Nanobody mutants against a DUF4031 domain-containing protein

Target, a DUF4031 domain-containing protein from Gammaproteobacteria: MPVYVDNEEIPYRRMKICHMLADTEEELNAMADKIGVARRWHQFPGTVKSHYDICLTKRAHAVRLGAKEIDRHELVALIKSRREAIIQAANAADQCEVGTYPLEEL

Starting nanobody, numbered sequentially along its chain: QVQLQESGGGLVQAGGSLRLSCAASGSISSFYAMGWYRQAPGKQREFVAISYDGSTIYAGSVKGRFTISRDNAKNTVYLQMNSLEPEDTAVYYCNVESFSREYWGQGTQVTVSA

In silico complex, binder last:
């Protein structure tokens, strides 16, 4: 299952940071372990925006291990697709009851 | 910092219409979506509609009755609410999203009387 890294270069202290996502939480955490990124960098776990903030050196390591490079448009499309899936599931459940499930946040 | 200014809420009879507006200002270049959520008394906040650049998503309960639109030049999102039902009664919140941050408006009350 793929792991993705975007092409952002967000300043943080003396580093630049991008985002790492995956198709599953298990794959995301496994890649973080392989590239040596601690869980404190895991943002929005369990949501459509679940990702790690990683520096450009860790980004390069992830790419060597098979992560796919994506741009901002591909990143937003991924988040949109995940949100659509959750909303469609909630709408199907609403056929019999009010939507009581928490919505995922970005 | 981002500032959100909501307007357009109020009291309306069932079957009526309202148009909500939310203007965003400040450091907005990183945002990719603007949208609307609502919270009825005693319930959790729920999704209503979201506008991405080039597409929209609606909750099933409002699809076909509500229309979200966006004026990128003004950084403003609108929610046209038609065929309002008493179940639409809630505080409606504007939301602006970036990958790392979300901003919320203060909310505007919409009340639909039978």
């Amino acid at each position: 299952m793929p792991v993705y890294v975007d092409n952002e270069e967000i300043p943080y202290r003396r580093m630049k940071i991008c985002h790492m996502l995956a198709d599953t939480e298990e794959e995301l955490n496994a890649m973080a372990d392989k590239i040596g990124v601690a869980r404190r960098w895991h943002q929005f776990p369990g949501t459509v925006k679940s990702h790690y903030d990683i520096c450009l050196t860790k980004r390069a390591h992830a790419v060597r291990l098979g992560a796919k490079e994506i741009d901002r448009h591909e990143l937003v499309a991924l988040i949109k697709s995940r949100r659509e899936a959750i909303i469609q599931a909630a709408n199907a459940a609403d056929q019999c009851e009010v939507g009581t499930y928490p919505l995922e946040e970005l | 910092q981002v500032q959100l200014q909501e307007s357009g809420g109020g009291l309306v009879q069932a079957g009526g219409s309202l148009r909500l507006s939310c203007a965003a200002s400040g450091s907005i270049s990183s945002f990719y979506a603007m949208g609307w959520y609502r919270q009825a008394p005693g319930k959790q906040r729920e999704f209503v509609a979201i506008s991405y650049d080039g597409s929209t998503i609606y909750a099933g309960s409002v699809k076909g009755r509500f229309t979200i639109s966006r004026d990128n030049a003004k950084n403003t999102v609108y929610l046209q609410m038609n065929s309002l039902e008493p179940e639409d009664t809630a505080v409606y919140y504007c939301n602006v999203e970036s990958f790392s941050r979300e901003y919320w408006g203060q909310g505007t009350q919409v009340t639909v009387s039978a």

All structures and binding outcomes here are computed predictions, not experimental measurements.

1. What happens with A59T in CDR2 plus S98Y and F99Y in CDR3? A59 grazes target I87, S98 hydrogen-bonds through its backbone to target K49, and F99 rests against target H19, L21, H51, L75 and I79. Result: predicted binding is weaker than for the starting design, which remains the running best. The mutant has no reliable modelled position. A hydroxyl at 99 may suit its partly hydrophobic surroundings poorly, but three mutations share the outcome.

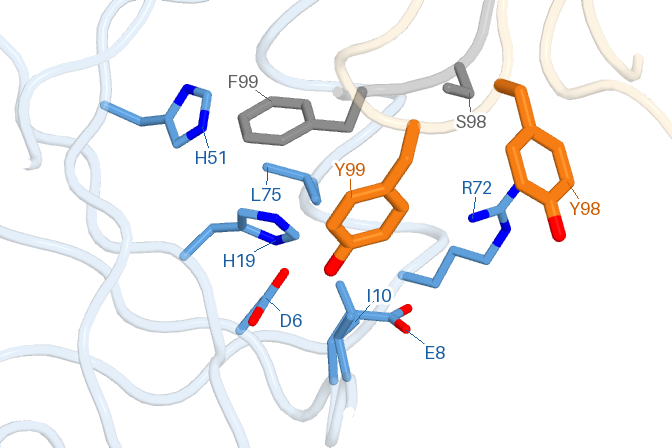
S98Y and F99Y overlaid on the earlier pose near target H19, H51 and L75, with old side chains gray, new ones orange and target residues blue. In every panel, a dashed line is a polar contact in that particular model; the description keeps to bonds found in a majority of the models.

2. How do S30I in CDR1 and I50D and A59S in CDR2 fare? The backbone of S30 bonds to target R72, I50 lies against target R83, and A59 brushes target I87. Result: the predicted effect is negative, and none is kept. The placement is uncertain. Although aspartate could pair with arginine, R83 may be better served by a nonpolar neighbor at 50.

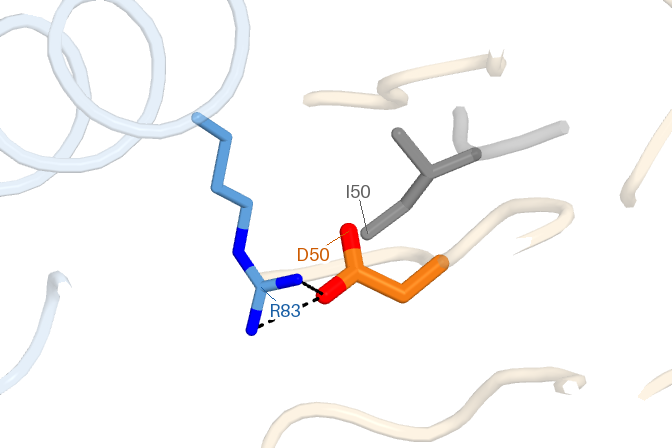
I50D beside target R83.

3. What follows from I57Q in CDR2 and E102D in CDR3? I57 sits against E84 and I87 on a target helix, while E102 forms a salt bridge with K49 in a target loop. Result: the mutant is predicted to bind much more tightly and becomes the running best. Q57 hydrogen-bonds to target E84 and the K80 backbone, and nestles against K80, R83 and I87. D102 keeps the salt bridge. Binder Y32, F47 and S55 gain contacts with target K49, R83 and K80 respectively, while S30 loses R72 and F99 loses L21. An amide plausibly suits this charged helix better than isoleucine, though neither mutation is tested alone.

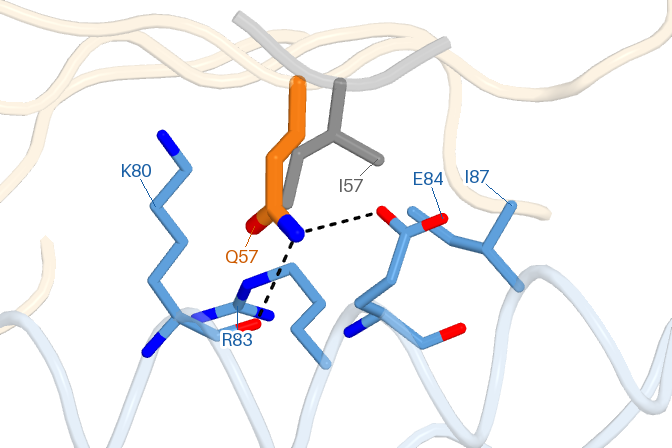
I57Q among target K80, R83, E84 and I87.

4. What do Y32F in CDR1 and S100R in CDR3 do? Y32 leans on target K49 and I79, and S100 only skims target F44. Result: predicted binding is reduced, so the running best stands. F32 keeps the same partners, and R100 likewise only skims F44. These contacts do not explain the decline.

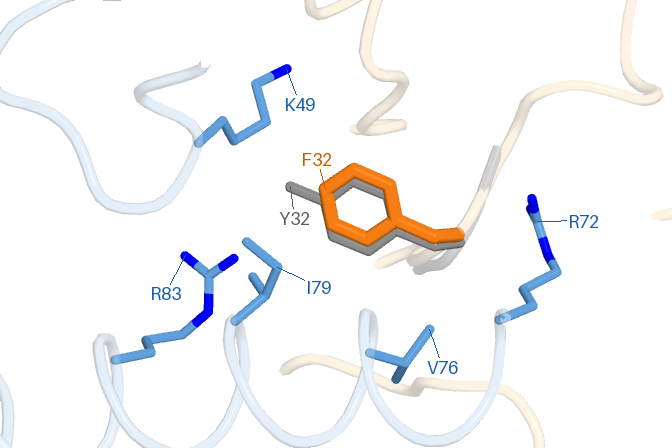
Y32F near target K49, V76 and I79.

5. What if S100R comes with S98G and F99I, all in CDR3? S98 has its backbone bond to target K49, F99 touches target H19, K49, H51, L75 and I79, and S100 is marginally near target F44. Result: predicted binding is greatly improved, and all three mutations enter the running best. G98 keeps the backbone bond, and I99 covers just H19, H51 and L75. R100 now reaches the target's strands, lying against I10 and H19, hydrogen-bonding to H19 and forming a salt bridge with D53. Binder Y32 loses target K49, Y37 its bond to R83, and Q57 its contact with I87. Since arginine makes none of these contacts in mutant 4, the smaller neighbors may help it settle into place.

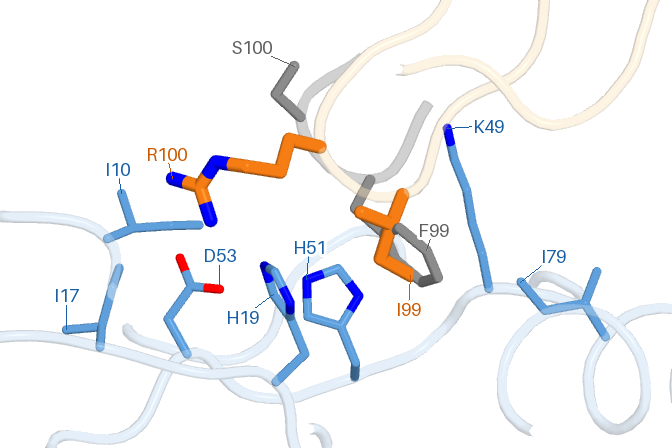
F99I and S100R with target I10, H19, H51 and D53.

6. How does the design respond to S30N, Y52S and D102S? In the running best, S30 again bonds through its backbone to target R72. Y52, in CDR2, lies across target V76 and K80 and hydrogen-bonds to R83, while D102 pairs with target K49. Result: predicted binding is much weaker, and the mutations are dropped. No dependable complex emerges. Serine offers neither the ring and reach of tyrosine nor the charge of aspartate, so either loss could matter.

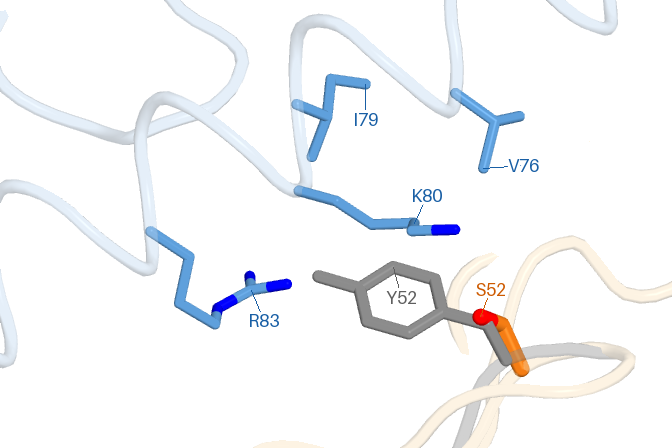
Y52S overlaid on the earlier pose near target V76, K80 and R83.

7. What comes of I99E, R100F and D102A in CDR3? I99 contacts target H19, H51 and L75, R100 engages target I10, H19 and D53, and D102 pairs with target K49. Result: the predicted effect is strongly negative, leaving the running best as it is. The binding geometry is unresolved. Removing two salt bridges while putting a charge beside L75 is a likely cause.

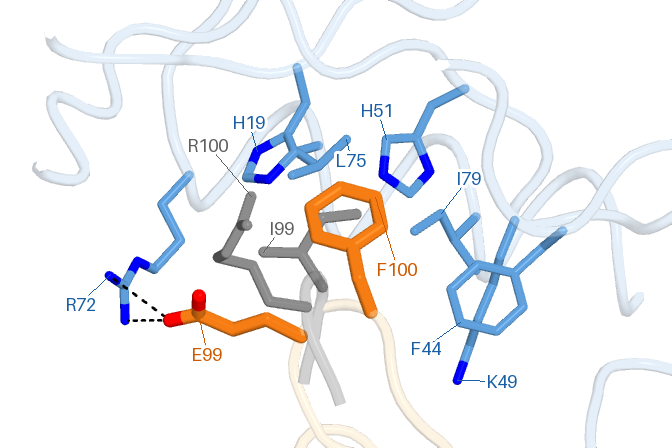
I99E and R100F near target H19, F44, H51 and L75.

8. What is the effect of Y52F and I99M? Y52 covers target V76 and K80 and bonds to R83, while I99 meets target H19, H51 and L75. Result: this mutant is predicted to bind far more weakly and is set aside. F52 keeps V76 and K80 but has no hydroxyl for R83. M99 adds contact with target I79 and a backbone bond to H51, yet binder R100 no longer rests against I10 and H19. The missing hydroxyl, a disturbed R100 or both may outweigh the added contacts.

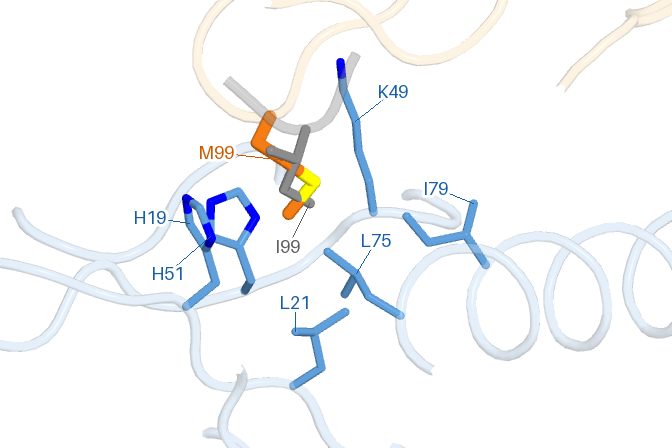
I99M among target H19, H51, L75 and I79.

9. Where do Q57D in CDR2 and E97R in CDR3 lead? Q57 hydrogen-bonds to target E84 and the K80 backbone and touches R83. E97 forms a salt bridge with that same arginine. Result: predicted binding is sharply reduced, and neither mutation is retained. The nanobody cannot be placed with confidence. Like charges probably hurt, since in the earlier arrangement R97 would face R83 and D57 would face E84.

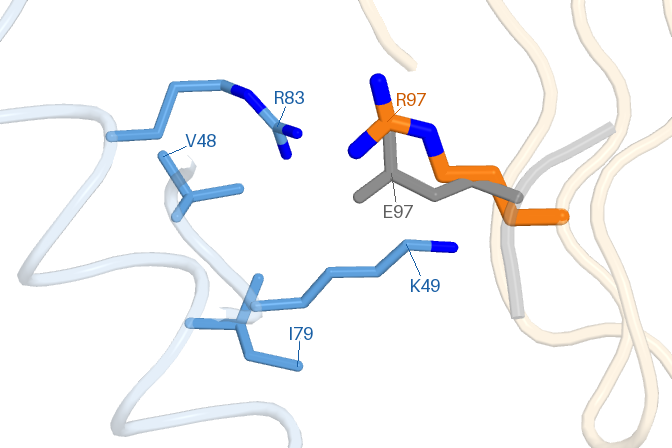
E97R overlaid on the earlier pose near target K49 and R83.

10. And if Q57D is combined with S30Q and D102M? Q57 engages target K80, R83 and E84, the S30 backbone bonds to target R72, and D102 pairs with target K49. Result: the running best stays, as the mutant's predicted binding is far weaker. Its orientation is uncertain. Aspartate at 57 cannot donate the hydrogen bonds that glutamine can, and methionine at 102 cannot form a salt bridge. Either may contribute.

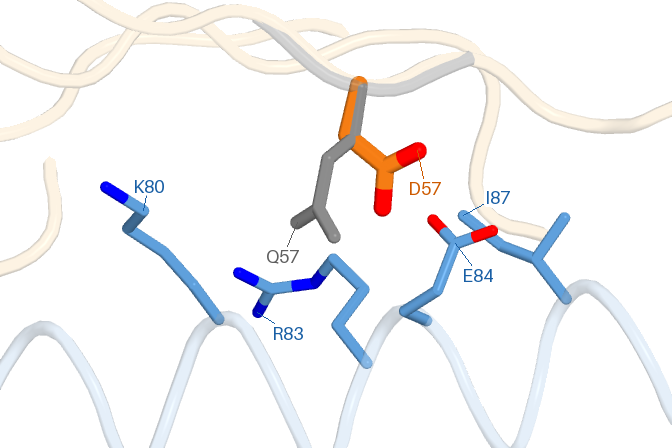
Q57D overlaid on the earlier pose near target K80, R83 and E84.

11. What do S29Y and Y32K in CDR1 bring? The S29 backbone bonds to target R72, and Y32 rests on target V76 and I79. Result: a large negative effect is predicted, so both are discarded. There is no trustworthy complex to inspect. Lysine may be a poor cover for two hydrophobic helix residues, though the added bulk at 29 could also interfere.

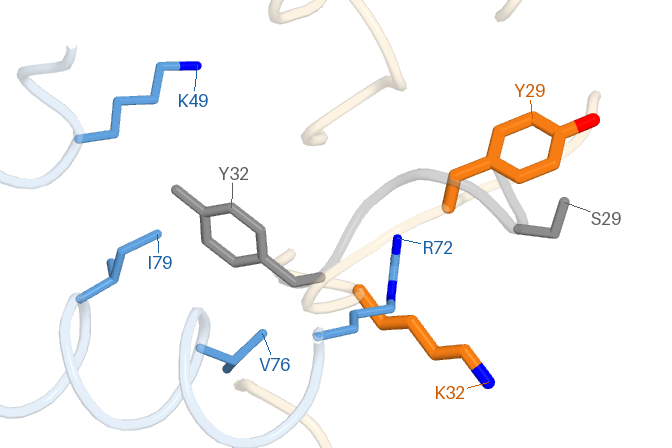
S29Y and Y32K overlaid on the earlier pose near target R72, V76 and I79.

12. How do Y52I, Q57K and R100L perform together? Y52 and Q57 hold the target helix around K80 and R83, while R100 engages target I10, H19 and D53. Result: predicted binding is greatly reduced, and the running best is unchanged. The modelled docking is unreliable. Isoleucine and leucine cannot replace the polar side-chain bonds at 52 and 100, and lysine may be repelled by target K80 and R83.

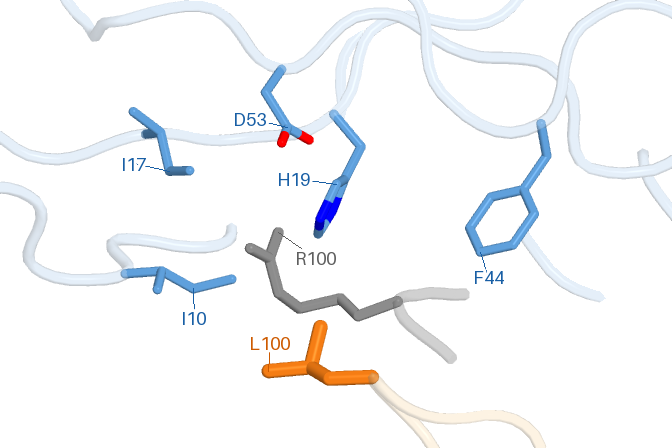
R100L overlaid on the earlier pose near target I10, H19 and D53.

13. What changes with I99V and R100S? I99 touches target H19, H51 and L75. R100 lies against target I10 and H19, with a hydrogen bond to H19 and a salt bridge to D53. Result: the mutant is predicted to bind more weakly and is not carried forward. V99 keeps H19 and H51 but loses L75, and S100 merely brushes target H19 and F44. Both side chains seem too short to reach all their former partners.

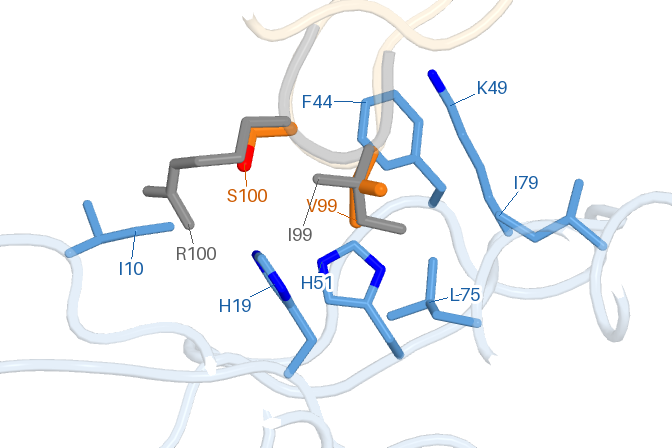
I99V and R100S near target H19, F44, H51 and L75.

14. What about S55D in CDR2 with D102Y? S55 hydrogen-bonds to target K80, and D102 forms its salt bridge with target K49. Result: predicted binding is much weaker, and the pair is rejected. No clear binding arrangement is found. Aspartate at 55 could in principle pair with K80, so the lost charge at 102 is the easier explanation, although the two are not separated.

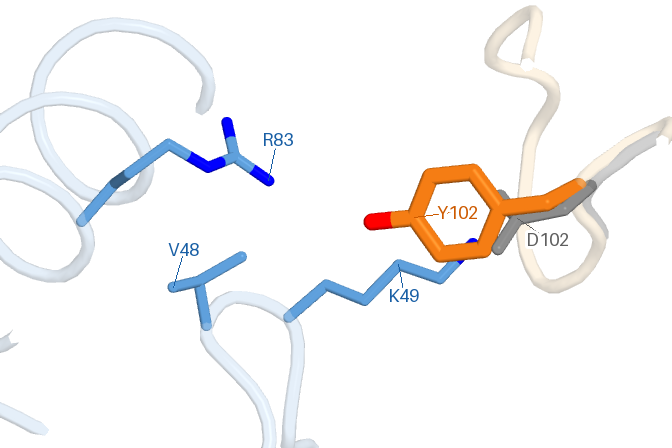
D102Y overlaid on the earlier pose near target V48, K49 and R83.

15. How do Y52L, R100L and R101D play out? Y52 contacts target V76, K80 and R83, R100 contacts target I10, H19 and D53, and R101 in CDR3 only grazes target F44 and K49. Result: the predicted effect is heavily negative, and the running best holds. The placement is again doubtful. As in mutant 12, aliphatic residues at 52 and 100 probably cost polar bonds. The part played by D101 is unknown.

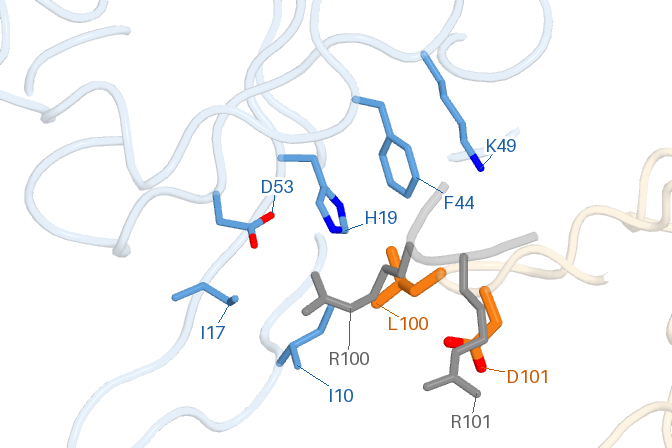
R100L and R101D overlaid on the earlier pose near target H19, F44, K49 and D53.

16. What happens with S29T and G98F? Both old residues hydrogen-bond through their backbones, S29 to target R72 and G98 to target K49. Result: predicted binding is essentially unchanged, and the running best is kept. T29 makes no steady contact, F98 preserves the K49 bond, and binder I99 loses target H51. A backbone bond needs no particular side chain, which may explain why 98 accepts a ring here. It also suggests that bulk at 98 alone does not explain mutant 1.

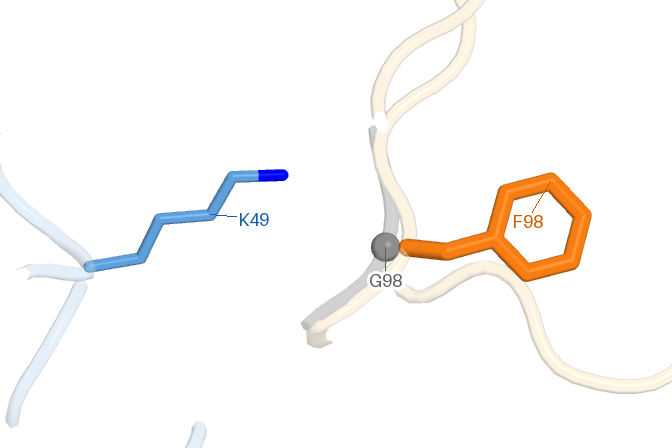
G98F beside target K49.

17. What do I99H and R100H do? I99 sits against target H19, H51 and L75, and R100 spans target I10, H19 and D53. Result: the mutant is predicted to bind much more weakly and is not adopted. Its position on the target is unsettled. Histidine is more polar than isoleucine, and shorter than arginine and usually uncharged, so it may fill neither role.

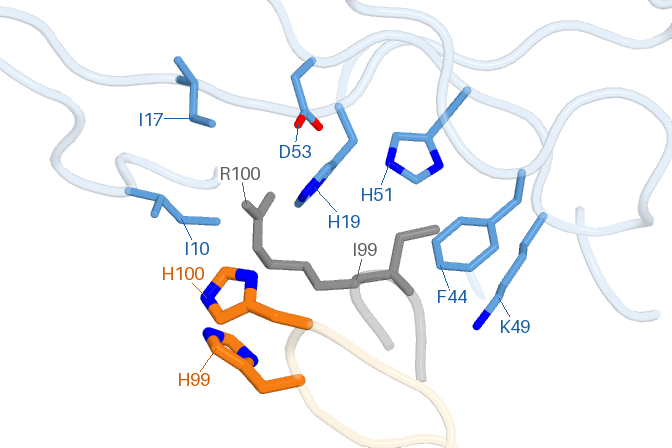
I99H and R100H overlaid on the earlier pose near target H19, H51 and D53.

The best design overall is mutant 5, carrying I57Q, S98G, F99I, S100R and E102D. Its modelled interface is confident, and its predicted binding is far stronger than that of the start.

Final sequence: QVQLQESGGGLVQAGGSLRLSCAASGSISSFYAMGWYRQAPGKQREFVAISYDGSTQYAGSVKGRFTISRDNAKNTVYLQMNSLEPEDTAVYYCNVEGIRRDYWGQGTQVTVSA

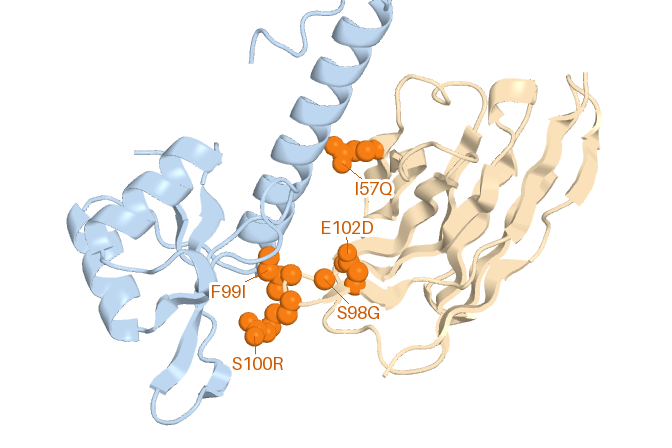
The final complex, with the target pale blue, the binder pale orange and side chains that differ from the start as orange spheres.

What does this target want from a binder? Every mutant combines mutations, so single-position preferences are inferences. Along the target's helical face, the predictions favor tyrosine at binder 32 over V76 and I79, tyrosine at 52 with its hydroxyl bonded to R83, and glutamine at 57 bonding to K80 and E84. Binder F47 and I50 give R83 nonpolar neighbors, E97 balances its charge, and S55 bonds to K80.

In CDR3, the predictions favor isoleucine at 99 against target H19, H51 and L75, arginine at 100 reaching target I10, H19 and D53, and an acidic residue at 102 for target K49. Binder 29, 30 and 98 contribute through their backbones, and 29 and 98 tolerate at least some substitution.

The predictions disfavor mutants that remove the salt bridges at 97, 100 or 102, replace Y52, or put a charge at 32, 50 or 57. At 99, they argue against polar residues, and neither valine nor methionine appears in an improved mutant. They favor choosing 99 and 100 together, since the arginine's modelled contacts vary with its neighbors.